# Reshaping a minibinder against phosphoglycolate phosphatase

The starting design is a 70-residue minibinder that rests its first helix and first strand against phosphoglycolate phosphatase from Thermococcus sibiricus. All structures and binding changes here are computed, and none has been checked by experiment.

Target: MIKAISIDIDGTITYPNRRLQENAVEAIRLAENLGIPVMLVTGNSACFAYAATILIGTTGPFIAEDGGVIGDKSNNRIFLGDMGDSMILWSELKKRYPNAEMSDTMKYGERRAGLVIKRTVPVEVVRGIIEELNLDLIAVDSGYAIHVKQPHVNKGEGIRNACQKLGITPEQVAHIGDGENDLDAFKVVGYRVAVAQAPEVLKREADHVTTKPYGDGGAEGIIHILKKFGYLEI

Starting binder: MLSVEERIKQSIGYLKQFIKSRKLDVSEEELLELIEKIVQIVKDNKDEEIYVYESVKGGKVSVDYVLLDN

Folding the sequences together gives this model.
């Protein structure tokens, strides 16, 4: 039934300080060796996801920019979003607030489906301009940066599109995540796993919640899926 | 540092990936016009840090840029 695993990077296969956890990597590679492609999912750039895919050795497409960019090891990319309305917003924001600054992640040519702005202006100002100009965008303050994207760009839509590349349905995917933005993934996949430190809103929608947090939880979640769906002995 | 020629090639690559991935119906004439716009943008801004981007509005592909110089 389950034929692929999608798994978040930060907070799911890492320590809290974002360092990659070796036991999570080992569990990912076990799934791959058993013929289960793993799809890495991240809010970070496609360059970041590409590097992680190469170094970890996953064979599934990666899903970057919270679903805005899907790619693979062969430098093929699918863009579910674009920068049109985001750059209209940026031009108006910079005009009104000269202290507005793009995040460095924009400078290195990484972002293709979302605009990332430093917190030099409040997110409410950004949202006000979006509403005033009637732009098809949402803005979220992560506590570290303001992320602006088209509303249809989300992890669930990213997974749906990645499934087309694999020739499977989203119902054949098990997803492991740790954040509220994983709710969009839970809406499309066939099996939903939340790691122990995940917010309650995610845990309540999960089919399974791990006992361990972070990368220990990611590893536990992978092993749980493999056992539950008959790829490993109980 | 990327040369003007390398920057143009990179931007054309992104444009082609965007068109293909979104399954957009872009004629050869339209593609050439978009490529010429990329060439003009990069050459006109060879001494600036710029971000070249693609977008779709009403099924029509466009290319534009912003300065990254902060």
């Amino acid at each position: 039934m389950i034929k692929a695993i999608s798994i978040d990077i930060d907070g799911t296969i890492t320590y809290p300080n974002r360092r990659l956890q070796e036991n999570a990597v080992e569990a990912i590679r076990l799934a791959e060796n058993l013929g289960i492609p793993v799809m890495l999912v991240t809010g970070n750039s496609a360059c970041f996801a590409y590097a992680a895919t190469i170094l970890i050795g996953t064979t599934g497409p990666f899903i970057a920019e919270d679903g805005g960019v899907i790619g693979d090891k062969s430098n093929n990319r699918i863009f579910l979003g674009d920068m049109g309305d985001s750059m209209i917003l940026w031009s108006e924001l910079k005009k009104r607030y000269p202290n507005a600054e793009m995040s460095d992640t924009m400078k290195y040519g990484e972002r293709r489906a979302g605009l990332v702005i430093k917190r030099t202006v409040p997110v409410e100002v950004v949202r006000g301009i979006i509403e005033e100009l009637n732009l098809d965008l949402i803005a979220v303050d992560s506590g570290y940066a303001i992320h602006v994207k088209q509303p249809h760009v989300n992890k669930g839509e990213g997974i749906r599109n990645a499934c087309q590349k694999l020739g499977i349905t989203p119902e054949q995917v098990a997803h492991i995540g740790d954040g509220e933005n994983d709710l969009d993934a839970f809406k499309v996949v066939g099996y939903r796993v939340a790691v122990a430190q995940a917010p309650e809103v995610l845990k309540r929608e999960a089919d399974h919640v791990t006992t361990k947090p972070y990368g220990d939880g990611g590893a536990e979640g992978i092993i749980h899926i493999l056992k539950k769906f008959g790829y490993l002995e109980i | 540092m990327l040369s003007v020629e390398e920057r143009i090639k990179q931007s054309i690559g992104y444009l082609k990936q965007f068109i293909k991935s979104r399954k957009l119906d872009v004629s050869e004439e339209e593609l050439l016009e978009l490529i010429e716009k990329i060439v003009q943008i990069v050459k006109d801004n060879k001494d600036e840090e710029i971000y070249v981007y693609e977008s779709v509005k009403g099924g029509k592909v466009s290319v534009d840029y912003v300065l990254l110089d902060n």

The helix lies along the target loop from Asn75 to Asp82. The strand lays tyrosines on target Met83 and Met87 and also holds target Arg112.

Residues below belong to the binder unless marked as the target's. Each variant is built on, and compared with, the best design so far, called the reference.

## Y51F/Y53F/S55T

On the first strand, Tyr51 and Tyr53 cover target Met83 and Met87. Tyr51 also meets target Met106 and hydrogen-bonds to the target's Arg111 backbone, while Ser55 grazes target Asp82 and Gly84. Can this variant out-bind the reference?

Prediction: No, it falls short.

The pose shifts. Phe51 loses the hydrogen bond, Phe53 keeps only target Met87, and Thr55 meets target Gly84 and Ile88, while Ser21 leaves the target loop. The tyrosine hydroxyls may help position the binder, though no replacement is tested alone.

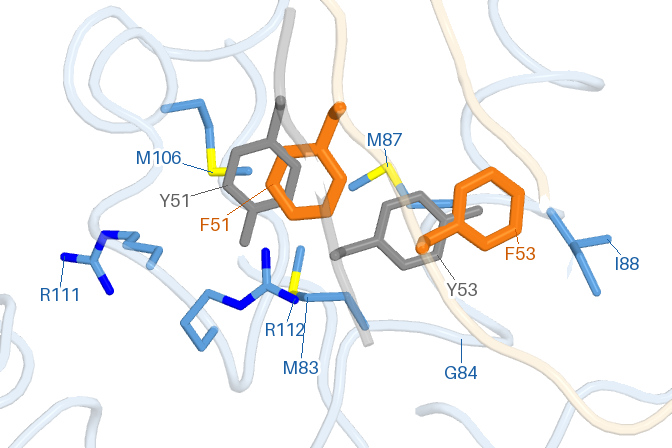
Y51F/Y53F near target Met83, Met87, Met106 and Arg111, with old side chains gray, new ones orange and target residues blue. In every panel, a dashed line is a polar contact in that particular model; the description keeps to bonds found in a majority of the models.

## F18Y/S21F/R22P

In the first helix, Phe18 touches target Phe79 and Asp82, and Arg22 pairs with that aspartate. Ser21 sits against target Ile78 and hydrogen-bonds to the target's Phe79 backbone. Which binds more strongly, variant or reference?

Prediction: The reference, by far.

No reliable pose emerges. Proline can disrupt a helix and phenylalanine cannot supply serine's hydrogen bond, so several causes are plausible.

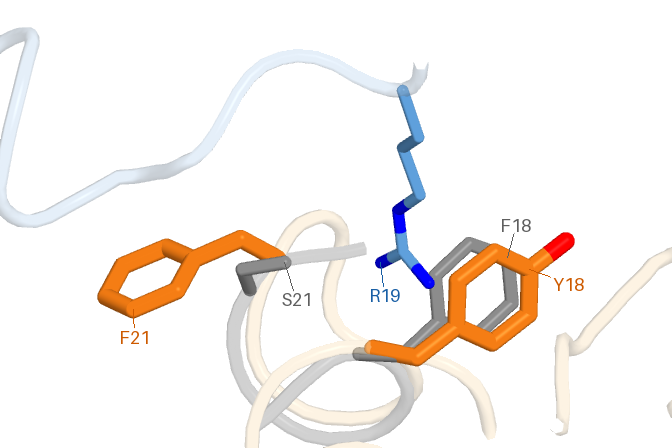
F18Y/S21F with target Arg19, the old binder overlaid on the new pose.

## E49N/E54P

Loop residue Glu49 forms a salt bridge with target Lys107, as strand residue Glu54 does with target Arg112. Do these replacements tighten or loosen the complex?

Prediction: Neither; modelled binding is about the same.

Both bridges disappear, along with Val52's backbone hydrogen bond to target Arg112. New contacts from Arg22 to target Phe79 and Gly81, and from Tyr53 to target Gly84, may compensate. The reference stays.

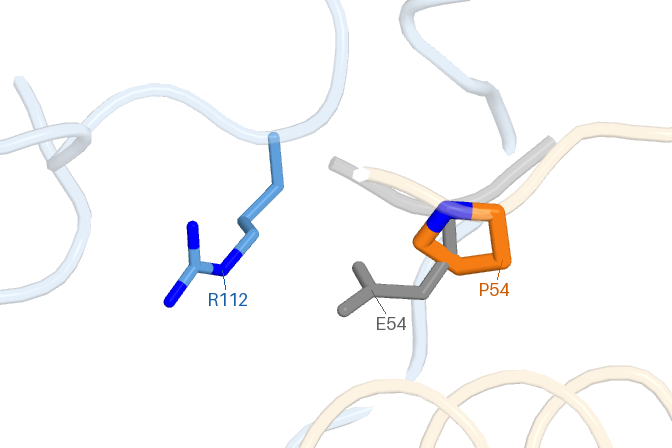
E54P beside target Arg112.

## S21D/Y53F

Ser21 hydrogen-bonds to the target loop's backbone, and Tyr53 leans on target Met83 and Met87. For binding, keep or toss?

Prediction: Toss; expected binding worsens sharply.

The binder's placement becomes uncertain. Burying a charged aspartate beside target Ile78 is probably costly, although Y53F may contribute.

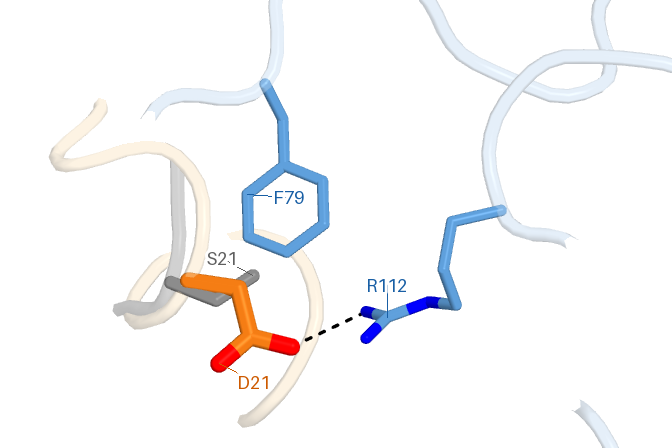
S21D with target Phe79 and Arg112, the old binder overlaid on the new pose.

## S21D/S55V

Ser21 nestles against target Ile78, whereas Ser55 only brushes target Asp82 and Gly84. True or false: this variant no longer binds as well as the reference?

Prediction: True, it is expected to bind far less well.

Again there is no dependable pose. Both variants containing S21D fare badly, suggesting that aspartate, which normally cannot donate a side-chain hydrogen bond, is a poor substitute here.

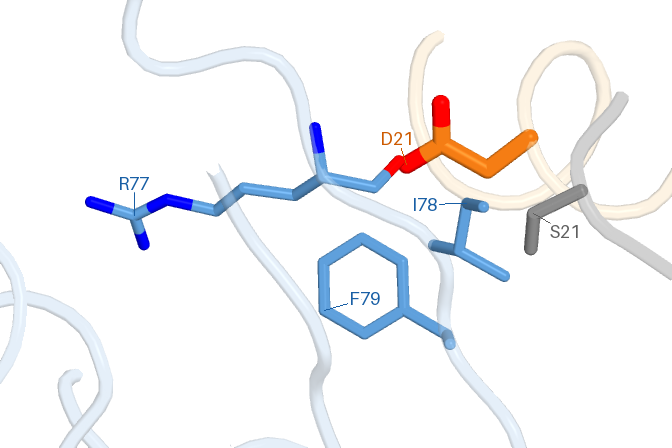
S21D beside target Arg77, Ile78 and Phe79.

## V52W/E54W/L68E

On the strand, Val52's backbone and Glu54's side chain hold target Arg112. Loop residue Leu68 rests on target Lys107. Can this variant out-bind the reference?

Prediction: No, it falls far short.

The complex is too uncertain to read contacts from. Glu54's bridge was lost earlier without net harm, so crowding by the tryptophans or the new charge at position 68 seems a likelier cause.

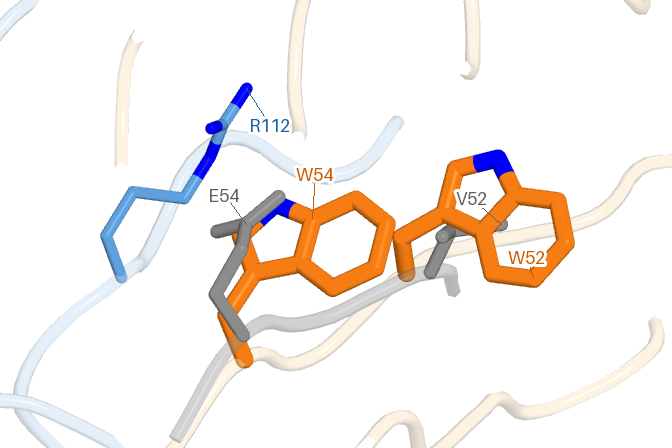
V52W/E54W near target Arg112.

## Y14W/R22Q/E54P

Helix residue Tyr14 lies against target Phe79 and Arg112. Arg22 and Glu54 form salt bridges with target Asp82 and Arg112, respectively. Which binds more strongly, variant or reference?

Prediction: The variant appears stronger, and becomes the reference.

Trp14 keeps the tyrosine's partners, Gln22 hydrogen-bonds to the target's Phe79 backbone, and Ser21 now packs against that residue too. Pro54 hardly reaches the target, and Val52's backbone bond is lost. A broader ring and a better-held target loop may outweigh the strand's losses, but the credit belongs to the set.

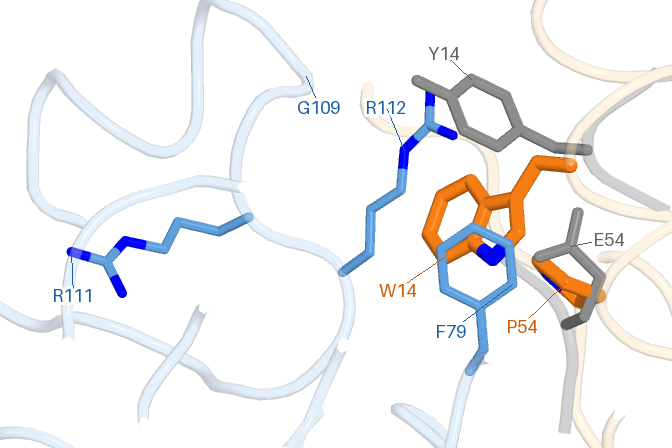
Y14W/E54P with target Phe79, Gly109, Arg111 and Arg112.

## S3P/L32E/E49N

Ser3, in the opening loop, and Leu32, in the second helix, have no lasting target contact. Glu49 now only skims target Lys107. Does this variant tighten or loosen the complex?

Prediction: Neither; computed binding is essentially unchanged.

Asn49 hydrogen-bonds to the target's Lys107 backbone and Lys57 pairs with target Asp85. However, Gln17 releases target Asn75 and Arg77, and Tyr51 leaves target Met106. Gains and losses seem to cancel, and the reference stands.

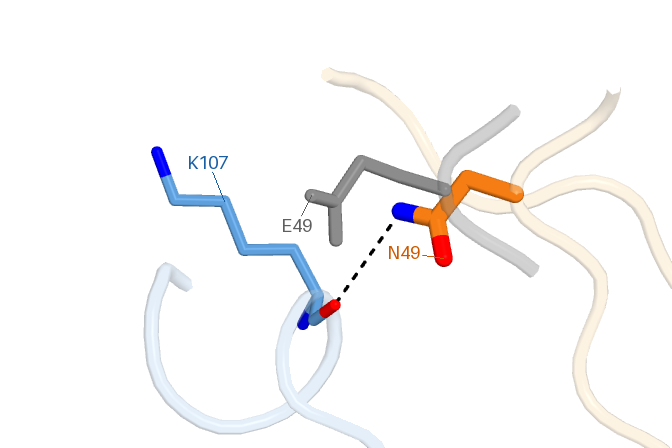
E49N beside target Lys107.

## Q10K/W14V/F18D

Along the first helix, Gln10 grazes target Arg112, Trp14 covers target Phe79 and Arg112, and Phe18 touches target Asp82. Keep or toss?

Prediction: Toss; modelled binding is much worse.

No convincing pose remains. Lys10 and Asp18 would each face a like charge, and valine offers far less surface than tryptophan, so all three could contribute.

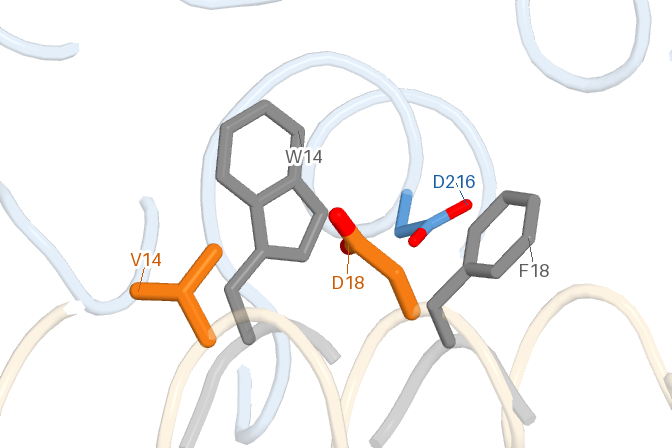
W14V/F18D with target Asp216, the old binder overlaid on the new pose.

## W14F/I35M/P54E

Trp14 lies on target Phe79 and Arg112, Pro54 brushes target Asp82, and Ile35 in the second helix has no stable target partner. True or false: this variant binds less well than the reference?

Prediction: False; it is expected to bind about as well.

Phe14 keeps the same partners and adds target Gly109. Glu54 and Val52 regain their bonds to target Arg112, but Gln17 and Gln22 lose their hydrogen bonds to the target backbone. The strand appears to gain what the helix loses, and the reference is retained.

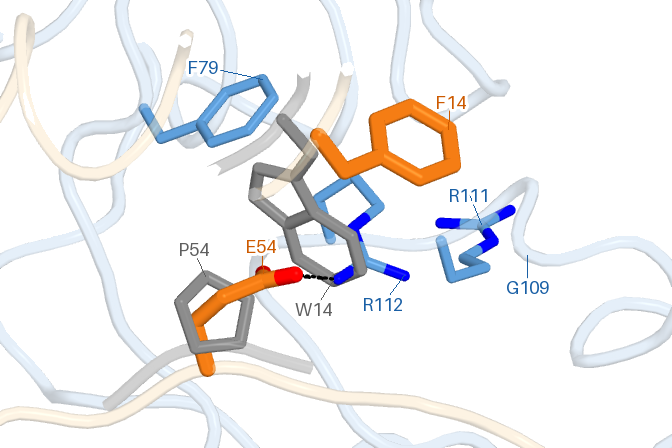
W14F/P54E with target Phe79, Gly109, Arg111 and Arg112.

## W14F/F18I/Y51F

Trp14 contacts target Phe79 and Arg112, and Phe18 meets target Asp82. Tyr51 sits among the target methionines, bonded to the target's Arg111 backbone. Can this variant out-bind the reference?

Prediction: No, it falls short by a wide margin.

The binder cannot be placed reliably. Phe14 appeared in a tie, so suspicion falls more on the missing Tyr51 hydroxyl and on Ile18, whose branched side chain replaces a flat ring.

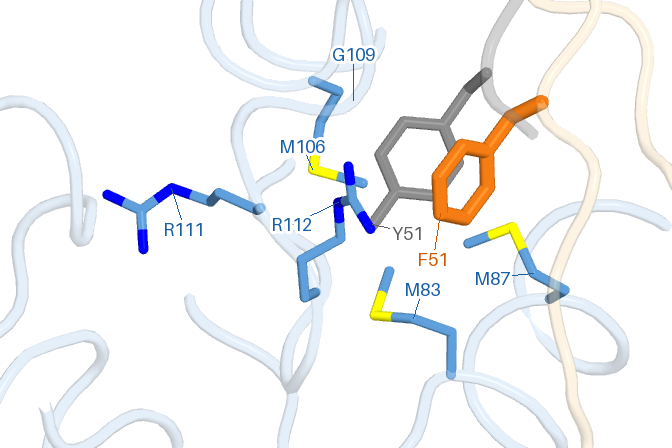
Y51F among target Met83, Met87, Met106 and Arg111.

## Q10D/E49N

Helix residue Gln10 and loop residue Glu49 make only glancing contact with target Arg112 and Lys107, respectively. Which binds more strongly, variant or reference?

Prediction: The variant appears stronger, and both replacements carry forward.

Asp10 forms a salt bridge with target Arg112, while Asn49 still only grazes target Lys107. Gln17 gains a hydrogen bond to the target's Arg77 backbone. Giving target Arg112 an acidic partner again is a plausible explanation, since E49N previously appeared only in ties, but Q10D is not tested alone.

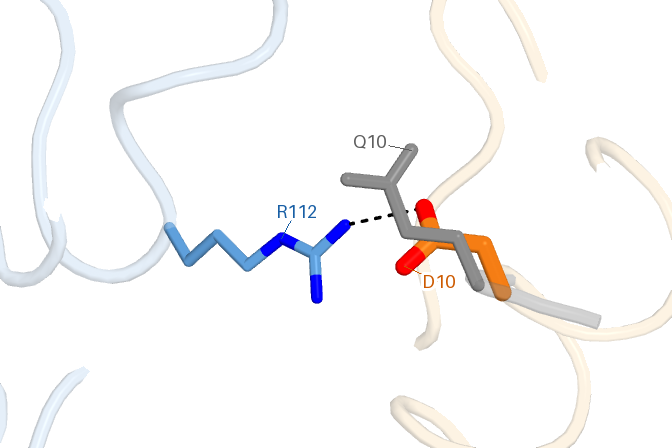
Q10D beside target Arg112.

## Q17L/S21I/L68Q

From the helix, Gln17 and Ser21 hydrogen-bond to the target backbone at Arg77 and Phe79, respectively. Leu68 rests on target Met102 and Lys107. Do these replacements tighten or loosen the complex?

Prediction: They loosen the modelled complex greatly.

No trustworthy pose is found. Leucine and isoleucine side chains cannot make those hydrogen bonds, which probably matters, and glutamine may suit Leu68's greasy contact poorly.

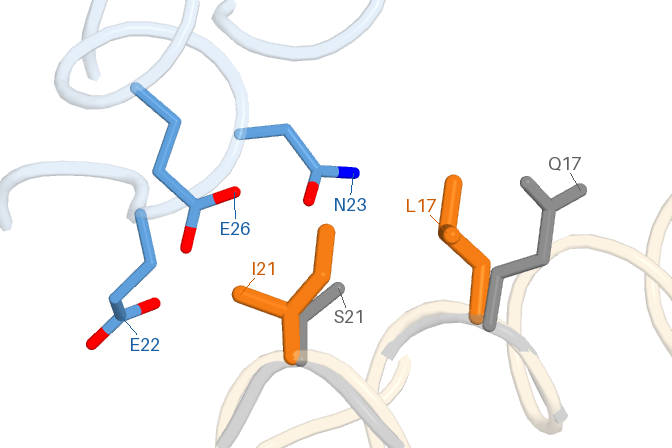
Q17L/S21I with target Glu22, Asn23 and Glu26, the old binder overlaid on the new pose.

## E6A/L32E/G58N

Glu6 in the first helix, Leu32 in the second and Gly58 in a loop all lack persistent target contacts. Keep or toss?

Prediction: Keep; computed binding improves slightly.

The new residues make no lasting contact either, so the contacts do not explain this small gain.

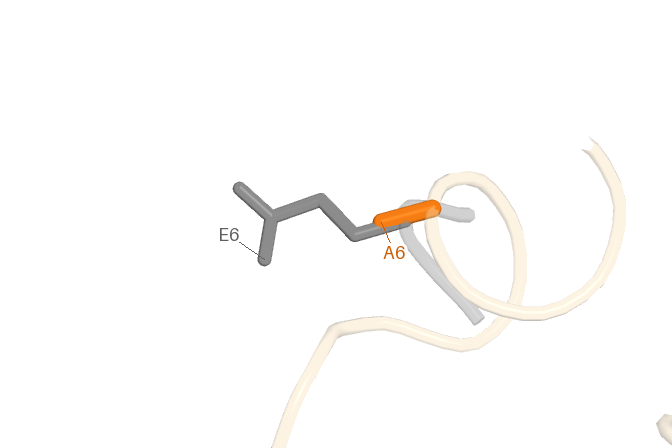
E6A, with no target residue close enough to draw.

## The resulting design

This last variant is the best overall and is predicted to bind far better than the start. It carries E6A/Q10D/Y14W/R22Q/L32E/E49N/E54P/G58N.

Final binder: MLSVEARIKDSIGWLKQFIKSQKLDVSEEELEELIEKIVQIVKDNKDENIYVYPSVKNGKVSVDYVLLDN

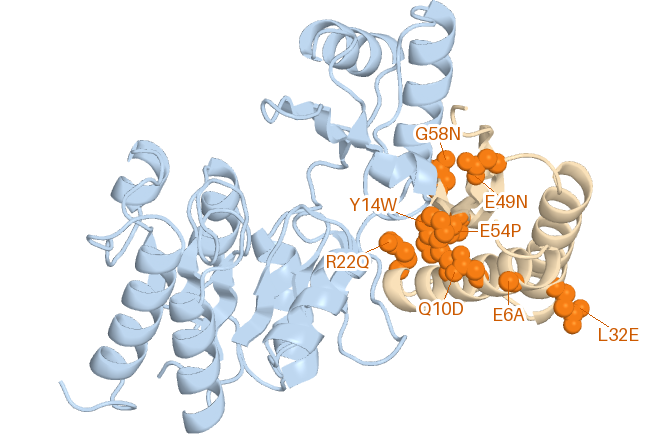
The final complex, with the target pale blue, the binder pale orange and side chains that differ from the start as orange spheres.

## What this target wants

On the helix, the predictions favor polar side chains that bond to the target backbone at Arg77 and Phe79: Gln17, Gln22 and a small Ser21. They also favor an aromatic ring at position 14 against target Phe79 and Arg112, phenylalanine at 18, and an acid at 10 facing target Arg112.

Beyond the helix, they favor Tyr51 and Tyr53 over target Met83 and Met87, supported by hydrophobic Val66 and Leu68. Positions 49 and 54 appear able to give up their salt bridges.

Because replacements always come in groups here, the warnings are inferences. The predictions argue against charge or bulk at 21, a nonpolar residue at 17, losing the rings at 14 and 18 or the hydroxyl at 51, tryptophans at 52 and 54, and like charges facing target Asp82 or Arg112.